Biochemist: The target is a DUF2922 domain-containing protein from Lacticaseibacillus: MRSLSLTFKTAANKTKTLRLSAYSGDLTPDVAQKFMTALIDADQFYRDGVKQYATPVSARMIDTTSQDIWTADATA

The starting binder is an antibody Fv, numbered sequentially along each chain: VH: QVQLQQPGAELVKPGASVKLSCKASGYTFTNYFIHWVKQRPGRGLEWIGRILPLKGAIKYNEKFKSKATLTVDKPSSTAYMQLSSLTSEDSAVYYCARDDALGPYMLDYWGQGTTVTVSS VL: QAVVTQESALTTSPGETVTLTCRSSTGAVTTSNDANWVQEKPDHLFTGLIGGTSNRVPGVPARFSGSLIGNKAALTITGAQTEDEAIYFCALIFSSLWVFGGGTKLTVL

This is the structural model for those sequences.
């Protein structure tokens, strides 16, 4: 399962992360910056007067895999 | 198949408001910007603004910021643009178009447009 | 405010290569302007062709290509066909603001 993790700094220099699940595309730096810029430019996302998406920090693709080691019989 | 469905026409009186719809189908609505574009004969195309349904993030062309209001209804996959205080300058064809928020800047599919006629 | 300028009209013939251009009043067009090209056919039928300067919309014929030529964005139709007769608009992006050109009417005789 692939997800996209987008990290920003708030206007108070604290970390804010947005995760988009089930992402299947190839992420380029330009595409990640397009999405992140849309949130920054909107100027709509404030908490207690602090802009939440102020500065872009990183975009990270996260791949998660799992392996069943054991499962119970559903009929028991 | 991707489709952006708009009503064909709206007849409205000066000073009134109108709410134009753009119903999306055939793709994941929340992952695409919906852009709105105005066309008047001889005046080419004017970009009004865009909205990202996932977060409701909006960018307006400053020329239209007091005229247009962009919204979405995620359950119905429908984007809306309300035009207020209508005058004859607002008579035009209005298009919606989509742009993959996680892809290159690209207006790939367009609605067929709604013709707004403002007359007394 | 930036003004985006296109040729008002061009004429070509089937099989010929034709290039449409898109100029910015503020300076050279670069990849940061993410040029888009869209086609308008009668009755208000708009189809995206190119975005991000050179990225073809899936399903658009390979004869359409986007590039930068000199200080302008360009749409090249290699081997024009009679069905390519249409109005072509470019759009350039300036700090998240989209600005359309006036459109080029392409005639294919």
């Amino acid at each position: 399962m692939r997800s996209l993790s987008l990290t920003f700094k708030t206007a108070a220099n604290k970390t804010k992360t947005l995760r988009l699940s089930a992402y299947s595309g190839d992420l380029t730096p330009d595409v990640a910056q397009k999405f992140m810029t849309a949130l920054i430019d909107a100027d709509q996302f404030y908490r207690d007067g602090v802009k939440q998406y102020a500065t872009p920090v990183s975009a990270r693709m996260i791949d998660t895999t799992s392996q069943d080691i054991w499962t119970a019989d559903a009929t028991a | 198949q991707v489709q952006l469905q708009q009503p064909g026409a709206e007849l409205v009186k000066p000073g009134a408001s109108v709410k134009l719809s753009c119903k999306a189908s055939g793709y994941t609505f929340t992952n695409y910007f919906i852009h709105w574009v105005k066309q008047r004969p001889g005046r080419g195309l004017e970009w009004i603004g865009r909205i990202l349904p996932l977060k409701g993030a909006i960018k307006y062309n400053e020329k239209f910021k007091s005229k247009a209001t962009l919204t979405v209804d995620k359950p119905s996959s429908t984007a809306y643009m309300q035009l207020s205080s209508l005058t004859s300058e607002d008579s035009a064809v209005y298009y919606c178009a989509r742009d993959d928020a996680l892809g290159p800047y690209m207006l790939d599919y367009w609605g067929q447009g709604t013709t707004v006629t403002v007359s007394s | 405010q930036a003004v985006v300028t296109q040729e008002s009209a061009l004429t070509t013939s089937p099989g010929e290569t034709v290039t449409l251009t898109c100029r910015s009043s503020t300076g050279a067009v670069t990849t940061s302007n993410d040029a888009n090209w869209v086609q308008e056919k009668p009755d208000h039928l708009f189809t995206g062709l190119i975005g991000g300067t050179s990225n073809r919309v899936p399903g658009v014929p390979a004869r359409f290509s986007g590039s930068l030529i000199g200080n302008k964005a360009a749409l090249t139709i290699t081997g024009a066909q009679t069905e390519d007769e249409a109005i072509y608009f470019c759009a350039l992006i300036f700090s998240s603001l989209w600005v359309f050109g006036g459109g080029t009417k392409l005639t294919v005789l």

Where do they meet?

Structural biologist: Every structure and binding outcome here is computed, not measured. CDR-H3 surrounds the target's helical Lys34 and Phe35, while CDR-H2 reaches its hydrophobic Leu18, Leu39 and Phe45 and its loop residue Gln44. CDR-L3 touches target Asp41.

Biochemist: What happens with VH glycine 56 to serine and glycine 103 to tyrosine?

Structural biologist: Predicted binding is greatly reduced. The glycine backbones hydrogen-bond to target Gln44 and Lys34 respectively, but the variant has no reliable placement. Either position may lack room for a side chain.

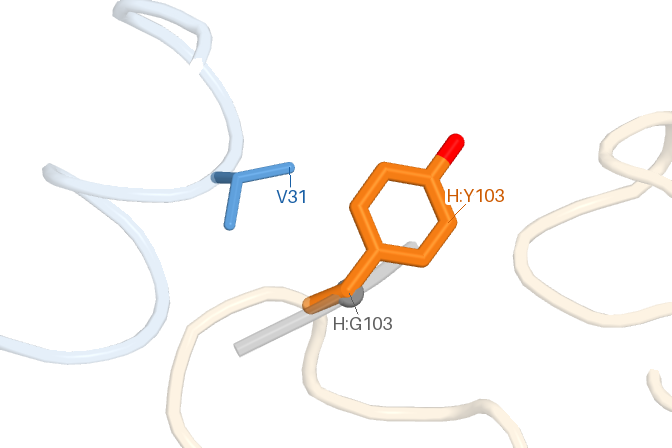
VH glycine 103 to tyrosine near target Val31, with the old side chain gray, the new orange and target residues blue. These views use one predicted model apiece and draw its polar contacts as dashes; the text counts only contacts that most of the models share.

Biochemist: And VH phenylalanine 33 to tyrosine with proline 104 to glutamate?

Structural biologist: The modelled interface deteriorates sharply. Originally, VH Phe33 rests against target Lys34 and Ala38, and the VH Pro104 backbone bonds to that lysine. The variant's docking is too uncertain to show which swap hurts.

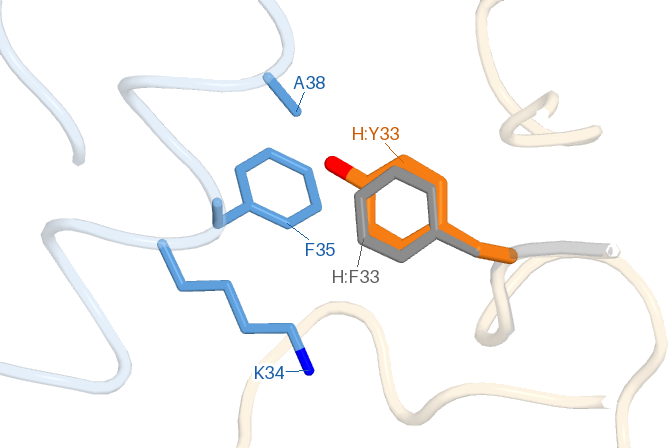
VH phenylalanine 33 to tyrosine, overlaid on the earlier pose, with target Lys34, Phe35 and Ala38.

Biochemist: What about VH lysine 55 to aspartate, aspartate 99 to glutamate, aspartate 100 to glycine and glycine 103 to serine?

Structural biologist: It badly underperforms the start in silico, with no dependable pose. Three swaps alter partners of target Lys34. The other puts a short carboxylate where VH Lys55 lies against target Leu18, Leu39 and Phe45, probably a poor home for it.

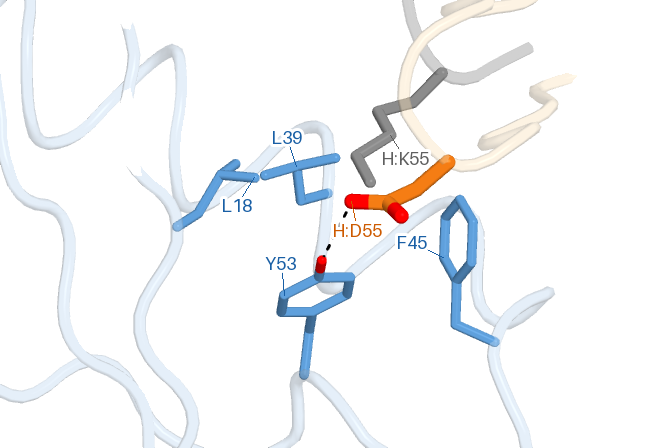
VH lysine 55 to aspartate with target Leu18, Leu39, Phe45 and Tyr53.

Biochemist: Take VH isoleucine 58 to leucine, glycine 103 to methionine and tyrosine 105 to phenylalanine, plus VL serine 96 to valine.

Structural biologist: Predicted binding falls steeply. The original residues engage target Gln44, Lys34 and Asp41, and valine lacks serine's hydrogen-bonding hydroxyl. Without a trustworthy pose, the cause stays open.

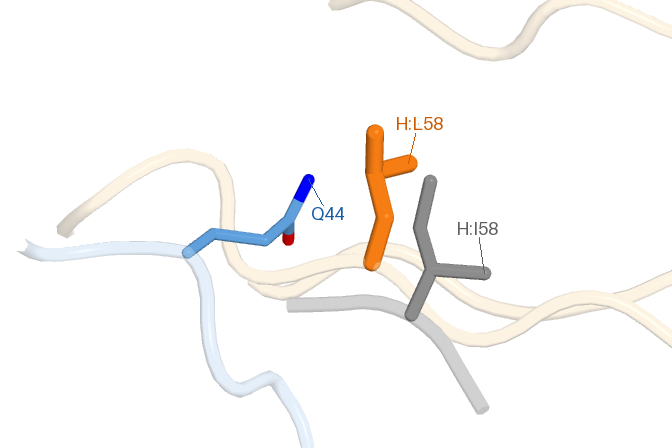
VH isoleucine 58 to leucine beside target Gln44.

Biochemist: And VH glycine 103 to threonine with tyrosine 105 to phenylalanine?

Structural biologist: This also heavily underperforms in silico, so the start remains the current lead. Both original residues contact target Lys34, and the variant cannot be placed reliably. Every replacement of VH Gly103 shares that fate, suggesting the loop needs glycine's small size or flexibility, though none is made alone.

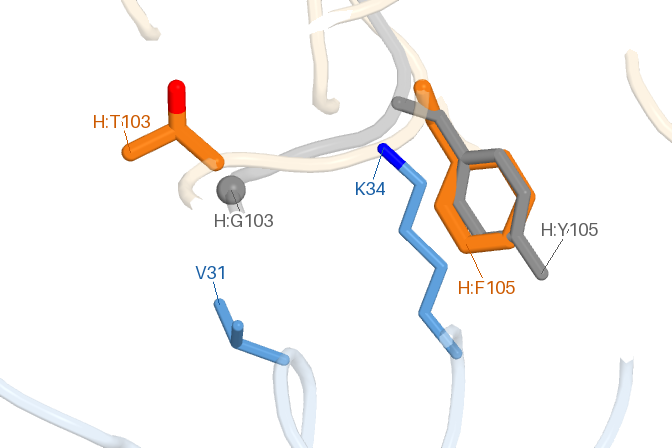
VH glycine 103 to threonine and tyrosine 105 to phenylalanine, overlaid on the earlier pose, with target Val31 and Lys34.

Biochemist: How about VH lysine 55 to methionine and aspartate 99 to glutamate?

Structural biologist: The modelled interface improves, and both swaps carry forward. Methionine keeps the contacts with target Leu18, Leu39 and Phe45 and adds Tyr53, plausibly because it offers flexible reach without a charge. Glutamate preserves the salt bridge to target Lys34, although VH Phe33 loses touch with that lysine. Neither swap can take sole credit.

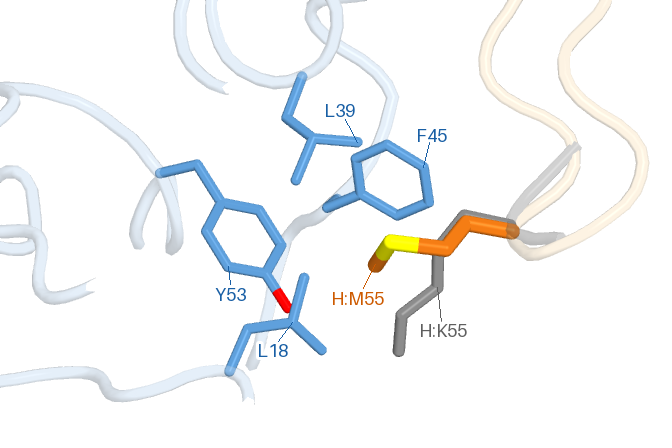
VH lysine 55 to methionine with target Leu18, Leu39, Phe45 and Tyr53.

Biochemist: What of VH tyrosine 105 to phenylalanine, with VL aspartate 34 to asparagine and serine 96 to tyrosine?

Structural biologist: Predicted binding is reduced against the current lead. VH Phe105 still meets target Lys34, and VL position 34 makes no consistent contact either way. VL Tyr96 trades a hydrogen bond to target Asp41 for packing against Lys34 and Thr37. Leaving that carboxylate without its partner may be the cost.

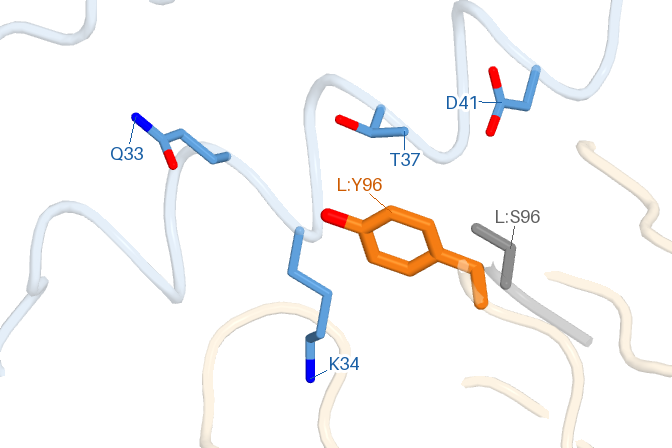
VL serine 96 to tyrosine with target Gln33, Lys34, Thr37 and Asp41.

Biochemist: And VH leucine 52 to tryptophan, alanine 57 to lysine and aspartate 100 to glutamate?

Structural biologist: The modelled interface deteriorates severely, leaving no credible pose. In the current lead, these positions touch target Phe35, Phe45 and Lys34 respectively. Extra bulk and charge beside the two aromatic rings may fit poorly.

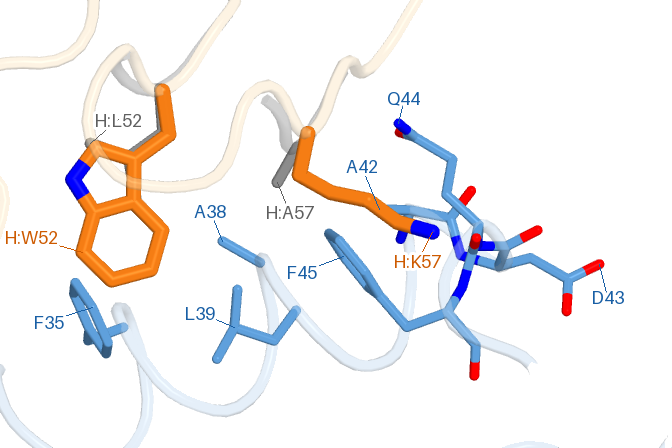
VH alanine 57 to lysine and leucine 52 to tryptophan, overlaid on the earlier pose, with target residues including Phe35 and Phe45.

Biochemist: What comes of VH leucine 52 to valine and isoleucine 58 to threonine?

Structural biologist: Predicted binding is much reduced. Valine still touches target Phe35, and threonine keeps the backbone bond to target Gln44 while replacing packing with another hydrogen bond. However, VH Gly56 loses its bond to that glutamine. The shorter valine might let the loop settle differently, but the contacts hardly explain so large a drop.

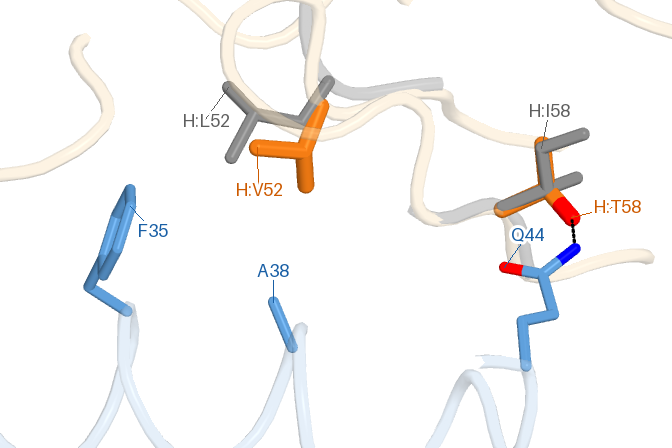
VH isoleucine 58 to threonine and leucine 52 to valine with target Phe35, Ala38 and Gln44.

Biochemist: Take VH proline 53 to threonine, isoleucine 58 to threonine and tyrosine 105 to phenylalanine, plus VL serine 96 to tyrosine.

Structural biologist: This outperforms the current lead in silico, and all four swaps stay. VH Thr58 bonds twice to target Gln44, VH Phe105 stays against target Lys34, and VH position 53 makes no lasting contact before or after. VL Tyr96 again leaves target Asp41 for Lys34 and Thr37, but now VH Lys59 forms a salt bridge with the aspartate, perhaps compensating. VH Phe33 regains target Lys34, and VH Ala57 adds target Leu39. Three of these swaps appear in losing variants, so context seems to matter.

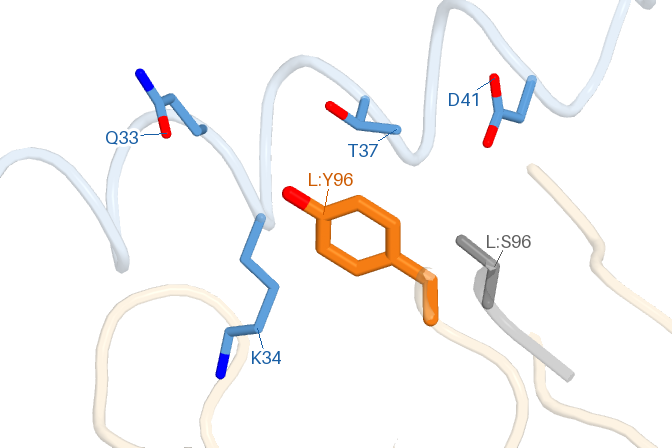
VL serine 96 to tyrosine beside target Gln33, Lys34, Thr37 and Asp41.

Biochemist: And VH aspartate 100 to proline, with VL isoleucine 93 to serine and leucine 97 to threonine?

Structural biologist: Predicted binding is improved, making this the current lead. Proline retains the backbone bond to target Lys34, and VH Phe105 gains contact with target Asp30. Neither VL position steadily touches the target, before or after. Proline may stiffen CDR-H3 usefully, though the VL swaps could contribute indirectly.

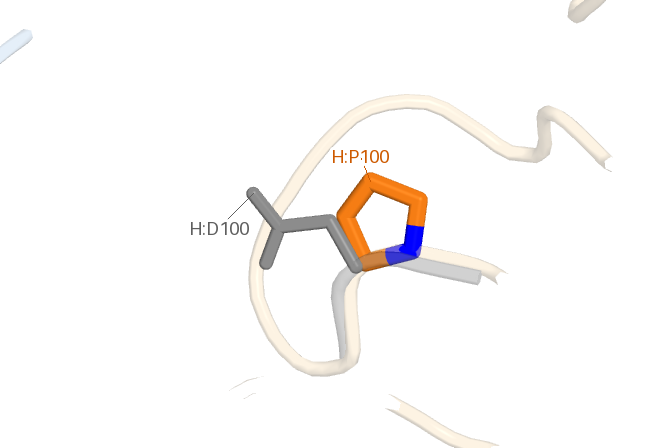
VH aspartate 100 to proline, with no target residue near enough to draw.

Biochemist: How about VH arginine 50 to tyrosine, alanine 57 to valine, lysine 59 to asparagine and glutamate 99 to glutamine?

Structural biologist: The modelled interface deteriorates greatly, and the pose shifts. The neutral amides lose the salt bridges to target Asp41 and Lys34, a likely cost. Valine keeps target Phe45 but loses Leu39, tyrosine gives up arginine's glancing contact with target Ala38, and VH Gly56 releases target Gln44.

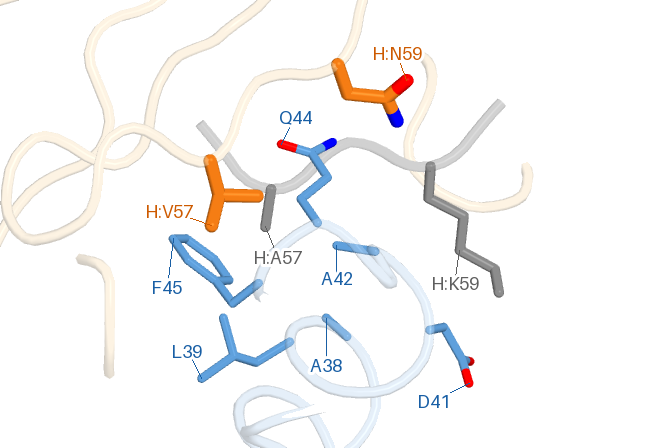
VH alanine 57 to valine and lysine 59 to asparagine with target residues including Leu39, Asp41 and Phe45.

Biochemist: What about VH leucine 52 to aspartate, alanine 57 to histidine and leucine 102 to isoleucine?

Structural biologist: It underperforms by a wide margin in silico, with no convincing placement. Polar groups replace nonpolar partners of target Phe35, Leu39 and Phe45, probably unfavorably. Isoleucine's branching may also disturb the fit of VH Leu102 among target Leu4, Tyr23, Val31 and Phe35.

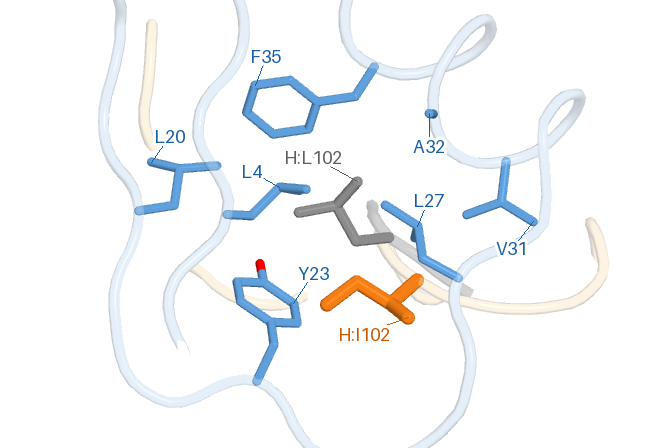
VH leucine 102 to isoleucine, overlaid on the earlier pose, with target residues including Leu4, Tyr23, Val31 and Phe35.

Biochemist: And VH leucine 54 to isoleucine, threonine 58 to valine, glutamate 99 to valine and proline 100 to glycine?

Structural biologist: Predicted binding drops sharply. Isoleucine sits more firmly against target Leu20, but the side-chain bond to target Gln44 disappears, as do a salt bridge and a backbone bond to target Lys34. VH Lys59 also loses target Asp41. The extra packing apparently cannot repay those polar losses.

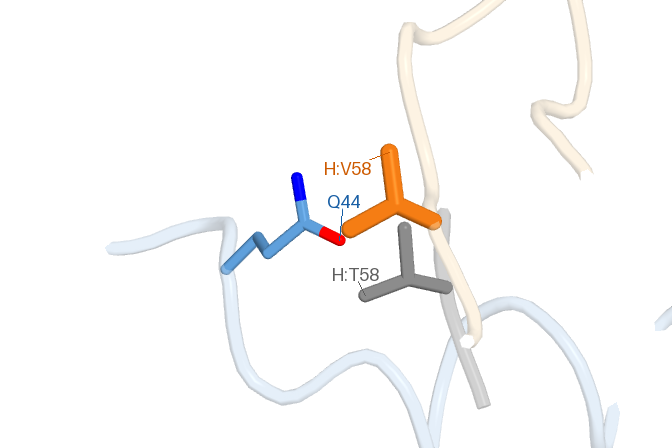
VH threonine 58 to valine beside target Gln44.

Biochemist: What happens with VH methionine 55 to valine, threonine 58 to leucine and proline 100 to tyrosine?

Structural biologist: The modelled interface deteriorates steeply. Tyrosine adds a hydrogen bond to the target's Ser24 backbone, but valine no longer reaches target Leu18 or Tyr53, and leucine keeps only the backbone bond to target Gln44. The bridge to target Asp41 goes too. Together these losses probably outweigh the gain.

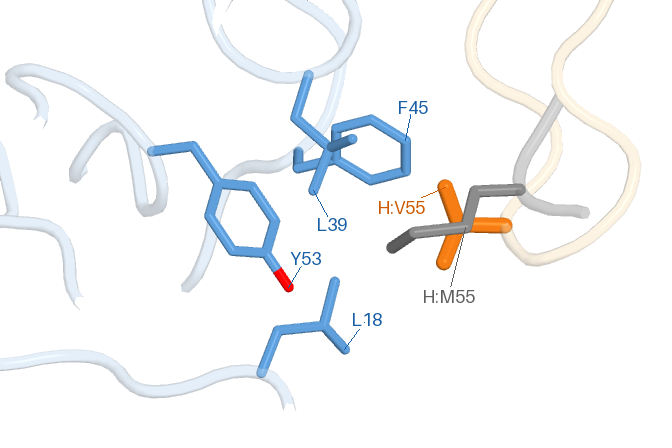
VH methionine 55 to valine with target Leu18, Leu39, Phe45 and Tyr53.

Biochemist: Take VH methionine 55 to isoleucine, glycine 56 to threonine, leucine 102 to methionine and phenylalanine 105 to isoleucine.

Structural biologist: Predicted binding is greatly reduced, and no reliable pose emerges. The swaps alter partners of both hydrophobic patches and of target Gln44, Asp30 and Lys34. Three remain nonpolar, so altered shape or the lost glycine may be responsible.

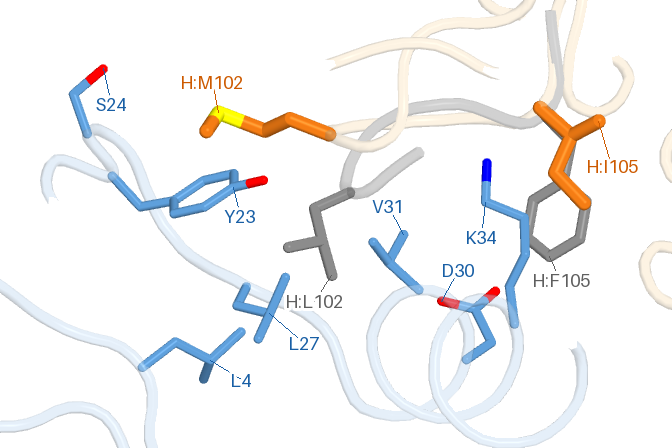
VH leucine 102 to methionine and phenylalanine 105 to isoleucine, overlaid on the earlier pose, with target residues including Tyr23, Asp30, Val31 and Lys34.

Biochemist: And VH methionine 55 to leucine with VL tyrosine 96 to serine?

Structural biologist: It strongly underperforms the current lead in silico. Leucine holds target Leu39 and Phe45 but, like valine, misses Leu18 and Tyr53, suggesting reach matters. Serine gives up tyrosine's packing and only grazes target Thr37 and Asp41, while VH Phe105 loses target Asp30. Either swap could account for the drop.

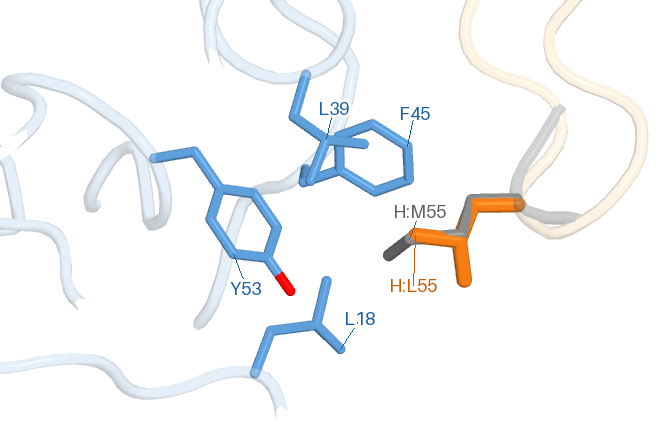
VH methionine 55 to leucine with target Leu18, Leu39, Phe45 and Tyr53.

Biochemist: Which design is best overall?

Structural biologist: The one carrying VH Thr53, Met55, Thr58, Glu99, Pro100 and Phe105 with VL Ser93, Tyr96 and Thr97. Its interface is confidently modelled, and its predicted binding is greatly improved over the start: VH: QVQLQQPGAELVKPGASVKLSCKASGYTFTNYFIHWVKQRPGRGLEWIGRILTLMGATKYNEKFKSKATLTVDKPSSTAYMQLSSLTSEDSAVYYCAREPALGPFMLDYWGQGTTVTVSS VL: QAVVTQESALTTSPGETVTLTCRSSTGAVTTSNDANWVQEKPDHLFTGLIGGTSNRVPGVPARFSGSLIGNKAALTITGAQTEDEAIYFCALSFSYTWVFGGGTKLTVL

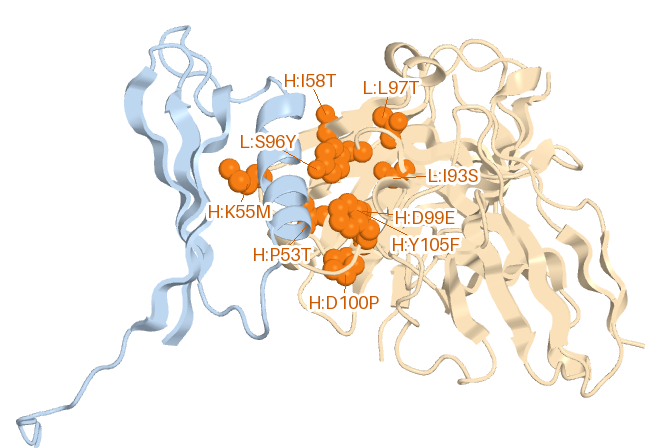
The whole final complex, with the target pale blue, the binder pale orange and side chains that differ from the start as orange spheres.

Biochemist: So what does this target want from a binder?

Structural biologist: The predictions favor surrounding target Lys34 with a carboxylate at VH 99, backbone hydrogen bonds from VH Pro100, Gly103 and Pro104, and aromatic rings at VH 33, VH 105 and VL 96. They favor long, uncharged VH Met55 against target Leu18, Leu39, Phe45 and Tyr53, and VH Leu52 and Leu102 against target Phe35. At the polar edge, VH Gly56 and Thr58 hold target Gln44, while VH Lys59 pairs with target Asp41.

They disfavor side chains at VH 56 and 103, shorter or branched residues at VH 55, bulk or charge at VH 52 and 57, and losing the salt bridges. Since the swaps always come in groups, each of these preferences remains an inference.